# Substitutions in a minibinder against a GNAT family protein

The target was a GNAT family protein from Bacteroidota.

Target sequence: MIIETSRLKIIPLSYNQLLNYTFPNQLESSLGLIENGRLVSSKVTKKIKEQILPKIAVESQDNLFITFWIIILKSENVMSAEFCFKGKPDDNDTAEIGYATFTNFQNLGIMTETIKAITGWIFENTCVKTIVAETDPNNYSSHRTLEKNNFRRVKENPDNWIWKLEKQ

Starting binder sequence: EEEEEEDDEEDEEEMSDRAFAREFLRRLRARAEAEGDRELAAEAFQVAIHHPLFLREIARLYRRYGRGR

Folding the sequences together gives this model.
């Protein structure tokens, strides 16, 4: 499955793609991408192989909420960012997101475009009614990303802010 | 051995605070990138996105790099 925008290809990794992601160059070669110098540490590799891949193997329909998502910048043919859901939707059809842009691709609007595309697709194609994000109070770039995607700040604790986006 | 396991639980409890963990990991990633430690930078990046899946790994990073500077 691929979600495509004008600049981006957004891919929730399949079992085989996530396995390839743990090895140097294998995901990039399989997708025809230029390497960006990313690594996967041995401890992250171990968790992927021992806990995440087995879950994907048995969770055929809900792997979108378990797997890693990658964001390809088409003009550079390179992986520019990562995204995930932090688990399956809860009993209120609420899913939480996590994301980060590789340092060399920050401040290019990539994550704003990514979140717009993913949230739009998720609301139309899944049971999710609410998407939640948490940010540091000082993470101004993440605040702008969420604001541009019409997230509303619903709680302002001294050390974290909670944001929500409701399905229309 | 038992003391080490109890220390891990205390660090895991502290790192279960998402805001605290996220701030620590952001600083660690920036430090690792500045020092050219590519594997540490990659780990900090990935475990931050996937909190709390990597809570134990985050706690070990905090013990090594966060406590006492």
């Amino acid at each position: 499955m691929i979600i495509e925008t004008s600049r981006l290809k957004i891919i929730p990794l399949s079992y085989n793609q996530l396995l390839n992601y743990t090895f140097p160059n294998q995901l990039e070669s399989s997708l025809g991408l230029i390497e960006n110098g990313r690594l996967v540490s041995s401890k992250v590799t171990k968790k992927i192989k021992e806990q995440i891949l087995p879950k994907i193997a048995v969770e055929s329909q809900d792997n979108l909420f378990i797997t890693f998502w990658i964001i390809i910048l088409k003009s550079e043919n390179v992986m520019s960012a990562e995204f995930c859901f932090k688990g399956k939707p809860d009993d209120n059809d609420t899913a939480e997101i996590g994301y980060a842009t590789f340092t060399n691709f920050q401040n290019l609007g990539i994550m704003t475009e990514t979140i717009k595309a993913i949230t739009g697709w998720i609301f139309e194609n899944t049971c999710v009614k609410t998407i939640v994000a948490e940010t540091d109070p000082n993470n101004y770039s993440s605040h702008r990303t969420l604001e541009k995607n019409n997230f509303r700040r619903v709680k302002e604790n001294p050390d974290n802010w909670i944001w929500k986006l409701e399905k229309q | 051995e038992e003391e080490e396991e109890e220390d891990d639980e205390e660090d895991e409890e502290e790192m279960s605070d998402r805001a605290f963990a996220r701030e620590f990991l952001r600083r660690l990633r920036a430090r690792a990138e500045a020092e050219g430690d590519r594997e540490l930078a990659a780990e900090a990046f990935q475990v931050a996105i996937h909190h709390p899946l990597f809570l134990r790994e985050i706690a070990r990073l905090y013990r090594r790099y966060g406590r006492g500077r």

Every structure and binding effect described here was computed, not measured.

## Helices 3 and 4

The first candidate was F54L, in binder helix 4, where the phenylalanine lay against target V44, K47 and F68. The variant was predicted to lose much of the starting affinity. It could not be placed reliably on the target; leucine may have been too small to cover the same surface.

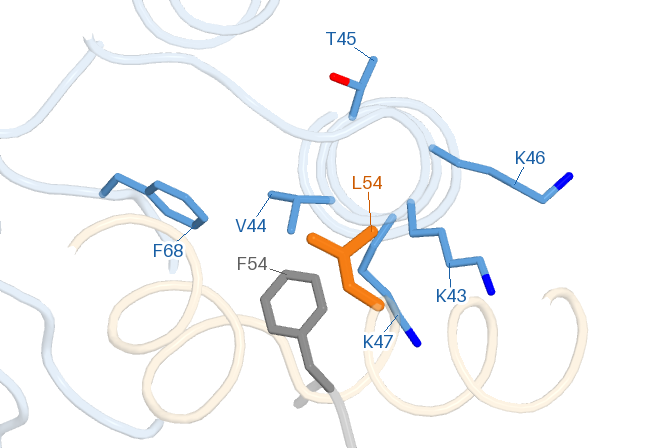
F54L laid onto the earlier pose near target V44, K47 and F68, with the old side chain gray, the new one orange and target residues blue. Only one of the repeated predictions is pictured each time, with dashes for its possible hydrogen bonds; the description keeps to bonds found in a majority of the models.

A42V changed a helix 3 alanine that rested on target L39. This form of the binder was modelled to grip the target far less tightly. No dependable pose emerged, and there may have been no room for a branched side chain.

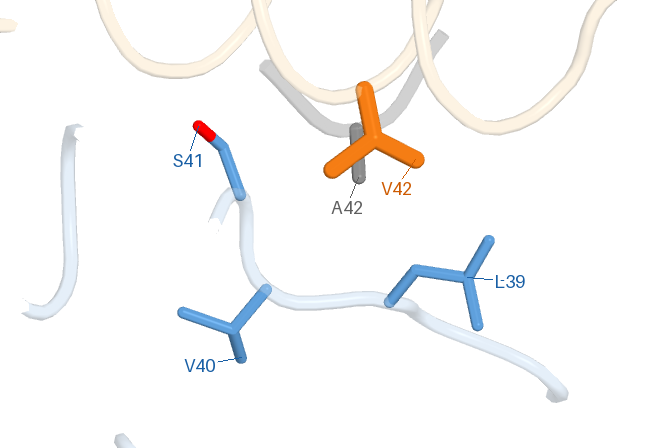
A42V beside target L39, V40 and S41.

E39D shortened a helix 3 glutamate that touched target S41 and hydrogen-bonded to the backbone of S42. Predicted target engagement was reduced. The bound arrangement was uncertain, but since aspartate kept the charge, shorter reach or weaker helix preference was a plausible cause.

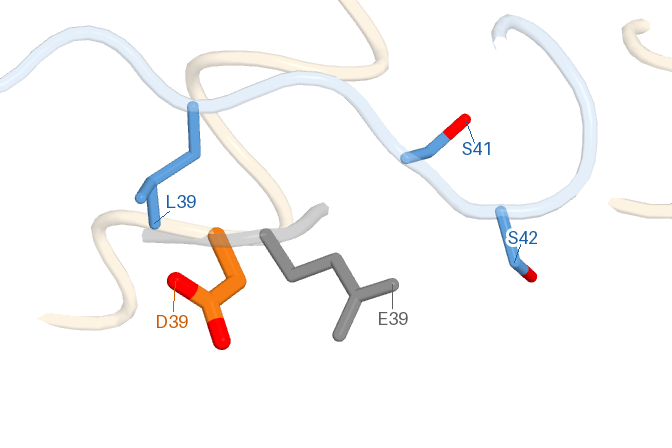
E39D near target L39, S41 and S42.

Q46H replaced a helix 3 glutamine that hydrogen-bonded to target Y21 and lay against V40 and V44. As far as predicted binding went, it was highly beneficial. Histidine kept those contacts, added a hydrogen bond to target E82 and packed against Y21 and F68. Its flat, polar ring probably suited this mix of aromatic and hydrogen-bonding partners. Other contacts shifted too: binder E23 gained a hydrogen bond to target N138, while binder R22 lost its salt bridge to target D136. Q46H was carried forward.

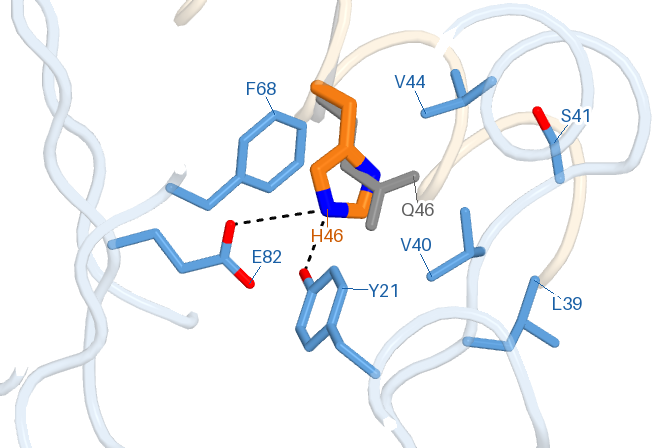
Q46H among target Y21, V40, V44, F68 and E82.

## Helix 2, helix 3 and the following loop

H51L altered the loop between helices 3 and 4, where the histidine made a backbone hydrogen bond to target K86. The binder bearing it was predicted to engage the target less tightly than the best design so far. Leucine only grazed K86, and binder E23 and R26 lost contacts with target N138 and N139, respectively. The side chain may have mattered by positioning the loop's backbone.

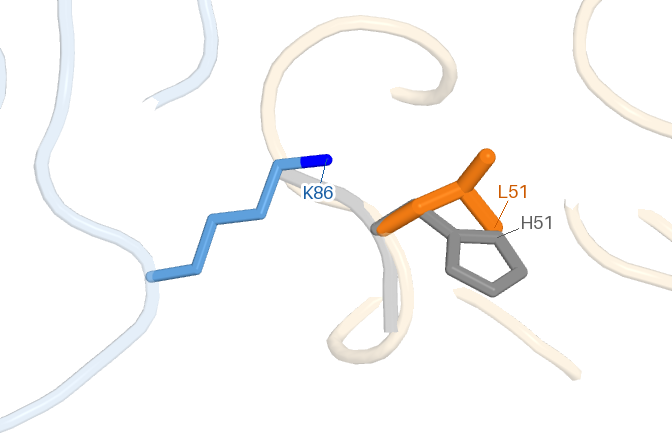
H51L beside target K86.

R18W replaced a helix 2 arginine that formed salt bridges with target E96 and E134, close to the like-charged K86. The variant was expected to lose a great deal of affinity. Its placement was unresolved, but a neutral tryptophan could not have maintained either salt bridge.

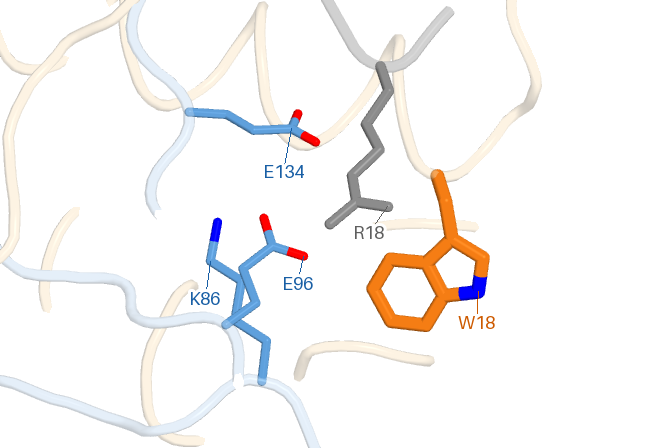
R18W laid onto the earlier pose near target K86, E96 and E134.

H51N returned to the loop histidine whose backbone bonded to target K86. This form had a much weaker predicted grip and no trustworthy pose. With both a polar and a nonpolar replacement faring worse, histidine's particular shape may have supported the loop.

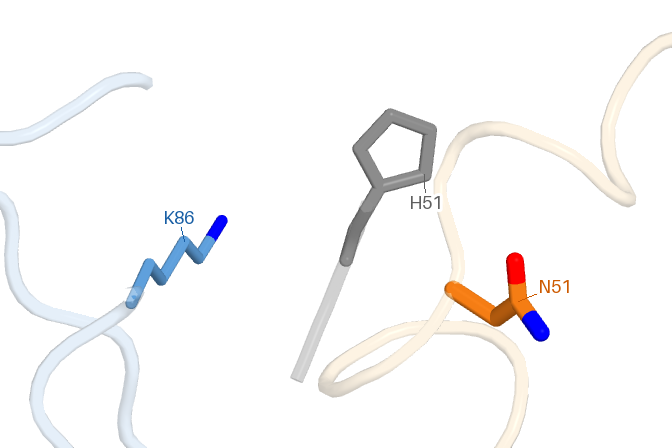
H51N beside target K86.

R26Q neutralized a helix 2 arginine that formed a salt bridge with target D136 and leaned on N139. Computed engagement fell relative to the best design so far. Glutamine scarcely reached either residue, and binder E23 lost its packing against target D136 and its hydrogen bond to N138. Both charge and length probably mattered.

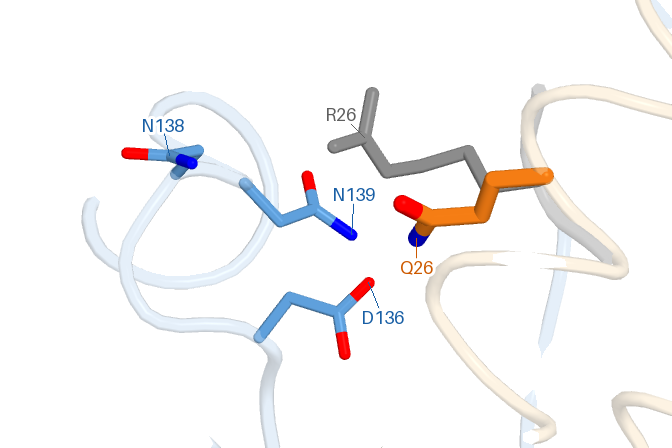
R26Q near target D136, N138 and N139.

R18V put valine in place of the arginine paired with target E96 and E134. For predicted binding, it was strongly detrimental. No clear pose was found. That a small hydrophobic residue failed like a large one pointed to the lost charge pairing rather than bulk alone.

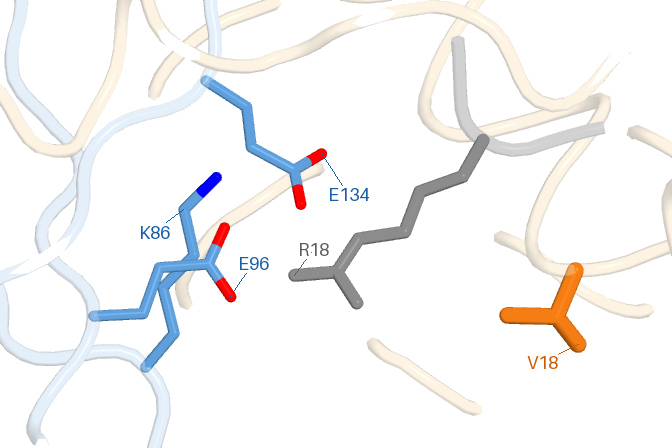
R18V laid onto the earlier pose near target K86, E96 and E134.

Binding was next evaluated for R26P, at the arginine contacting target D136 and N139, and the substitution was predicted to hurt badly. Proline made no lasting target contact, and binder E23 lost its hydrogen bond to target N138, although binder H51 gained one to target K86. Beyond removing the salt bridge, proline likely distorted helix 2, which would explain a greater cost than glutamine's.

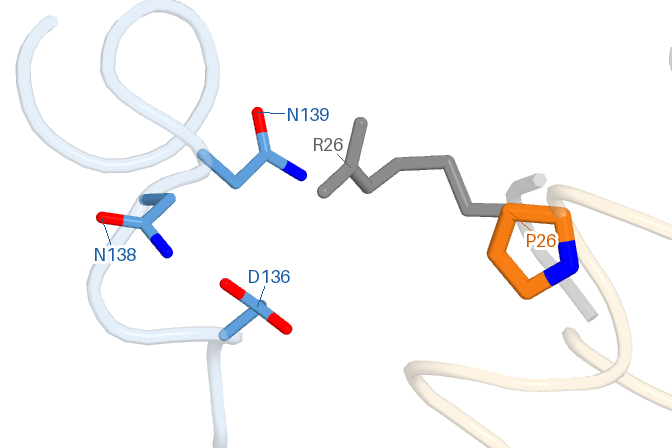
R26P near target D136, N138 and N139.

A42S added a hydroxyl to the helix 3 alanine resting on target L39. The resulting binder was modelled to engage far less tightly than the best design so far, and its pose was uncertain. Together with the valine result, this suggested a need for a side chain both small and nonpolar, or for alanine's strong helix preference.

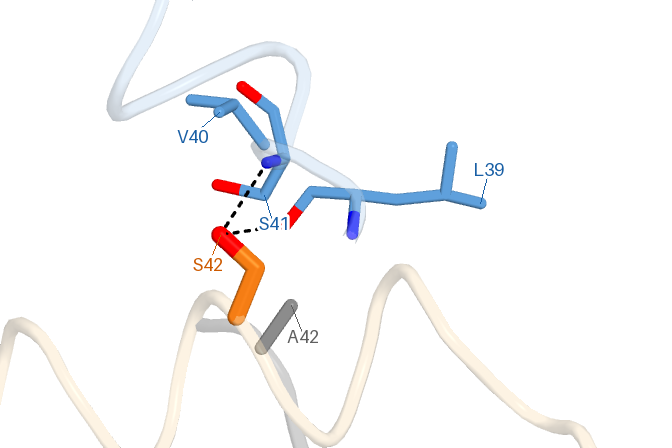
A42S beside target L39, V40 and S41.

E23R reversed the charge of a helix 2 glutamate that hydrogen-bonded to target N138 and lay against the similarly negative D136. The variant was predicted to gain affinity. Arginine gave up those contacts for a salt bridge with target D159. Binder R18 and R22 gained packing against target E134 and D136, respectively, while binder A19 lost touch with target N160. Exchanging repulsion for attraction on this acidic surface was the likely benefit. E23R joined Q46H in the best design so far.

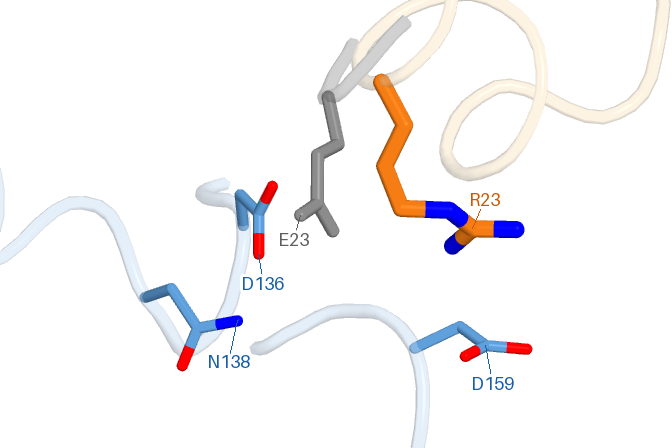
E23R near target D136, N138 and D159.

## Helix 3 along the target surface

H46Q restored the original glutamine where histidine hydrogen-bonded to target Y21 and E82 and touched V40, V44 and F68. This form was computed to grip less tightly. Glutamine kept the bond to target Y21 and added one to the backbone of L39, but lost E82 and F68, and some helix 2 contacts rearranged. The reversal supported the inference that reaching those two target residues gave histidine its advantage.

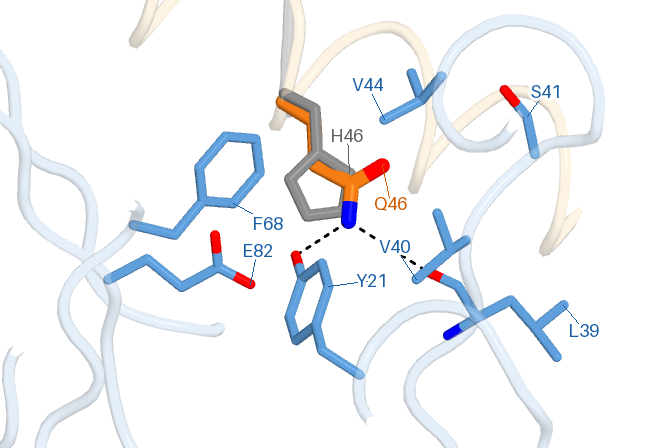
H46Q among target Y21, L39, F68 and E82.

R38E reversed the charge of a helix 3 arginine that hydrogen-bonded to the backbone of target G37 and lay against L39. Predicted engagement was comparable to that of the best design so far. Glutamate merely brushed target L39, so the arginine's contacts apparently contributed little. The substitution was not kept.

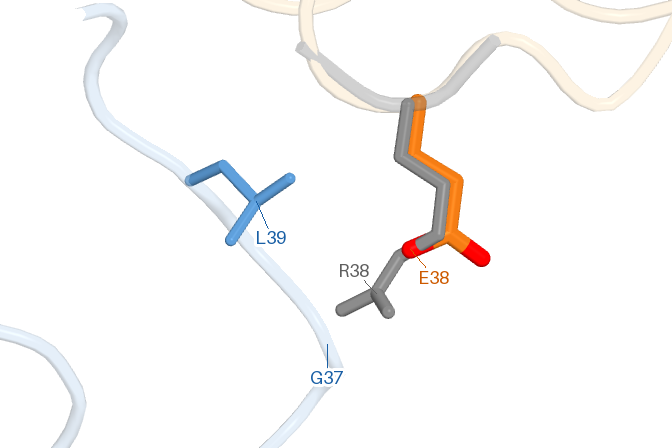
R38E beside target G37 and L39.

E43N replaced a helix 3 glutamate that sat against target S41 and K43. In terms of predicted binding, it was very detrimental. No reliable complex was available to explain why, though asparagine lacked a negative charge to complement the target lysine and is generally less at home in a helix.

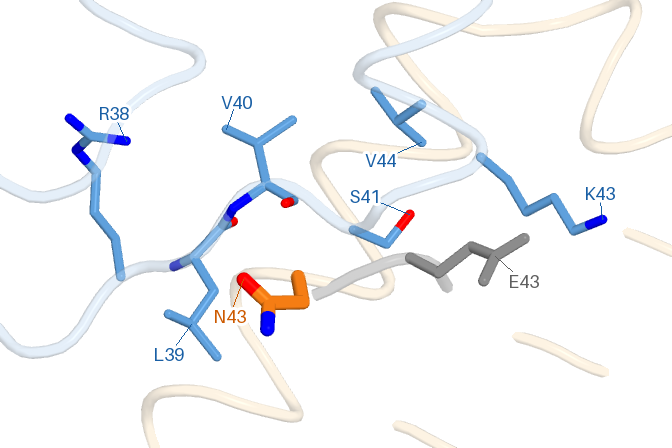
E43N laid onto the earlier pose near target S41, K43 and V44.

## Polar contacts across helices 2, 3 and 4

R18T, at the arginine bridging target E96 and E134, was evaluated next and hurt predicted binding. Threonine held no steady contact with the target. Binder A19 and P52 gained contacts with target N160 and K86, respectively, while binder R60 lost its packing against target K43. As with tryptophan and valine, the missing salt bridges were the likely cost.

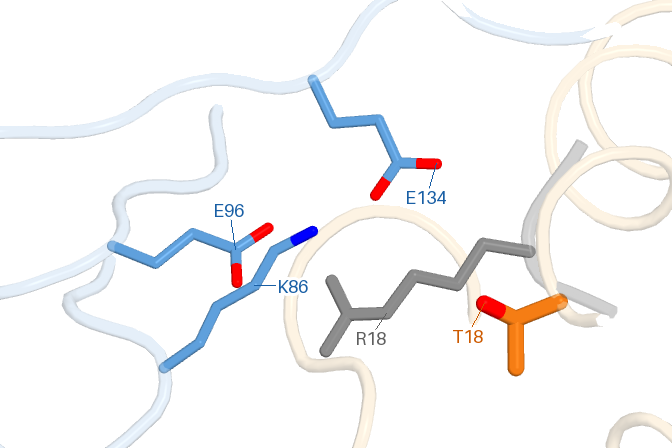
R18T near target K86, E96 and E134.

E57Q changed a helix 4 glutamate that formed a salt bridge with target K47. The binder bearing it was expected to engage much less tightly than the best design so far. Its pose could not be established, but glutamine's similar size implicated the loss of charge.

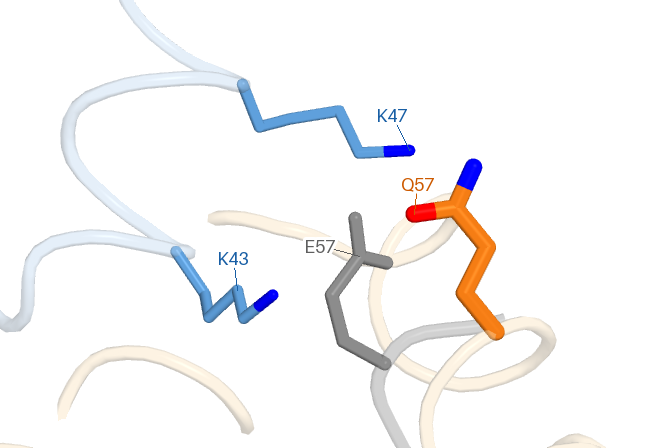
E57Q laid onto the earlier pose near target K43 and K47.

H46D replaced the histidine that bonded to target Y21 and E82 and nestled against V40, V44 and F68. The variant was predicted to suffer a large loss of affinity and had no convincing pose. Aspartate probably offered too little packing surface while bringing a negative charge near target E82.

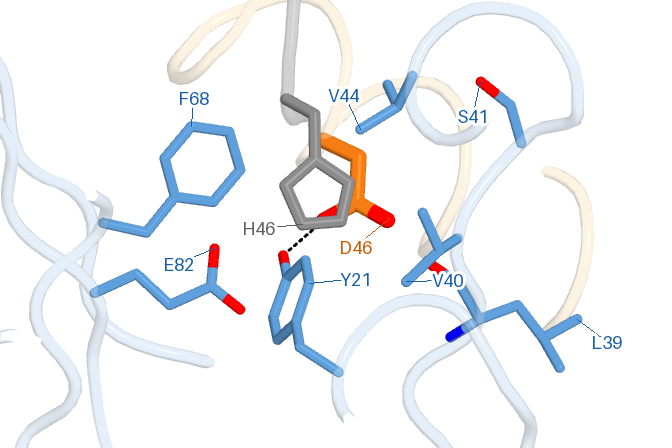
H46D among target Y21, V40, V44, F68 and E82.

## The whole interface

The best design overall carried Q46H and E23R. It was predicted to bind far better than the starting design, with a confidently modelled interface.

Final binder sequence: EEEEEEDDEEDEEEMSDRAFARRFLRRLRARAEAEGDRELAAEAFHVAIHHPLFLREIARLYRRYGRGR

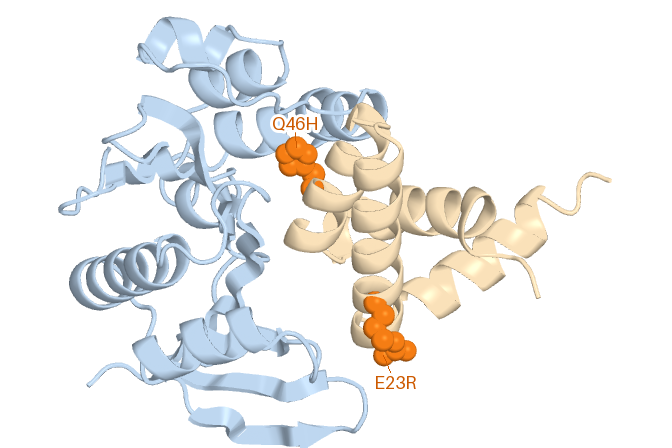
The final complex, with the target pale blue, the binder pale orange and the Q46H and E23R side chains as orange spheres.

The predictions favored a positively charged helix 2 facing the target's acidic surface: binder R18 with target E96 and E134, binder R23 with target D159, and binder R26 with target D136. In helix 3, they favored histidine at 46 to reach target Y21, E82 and F68, a small nonpolar alanine at 42, and glutamates at 39 and 43. Beyond it, they favored the binder's loop H51, aromatic F54, and negative E57 opposite target K47. Binder F45, I49 and H50 also packed against the target but were never varied, while position 38 tolerated a charge reversal.

The changes to avoid, by these predictions, were removing the charges at binder positions 18, 26 or 57, placing an acid at 23 or 46, enlarging A42, shortening E39, E43 or F54, replacing H51 with leucine or asparagine, and putting proline within helix 2.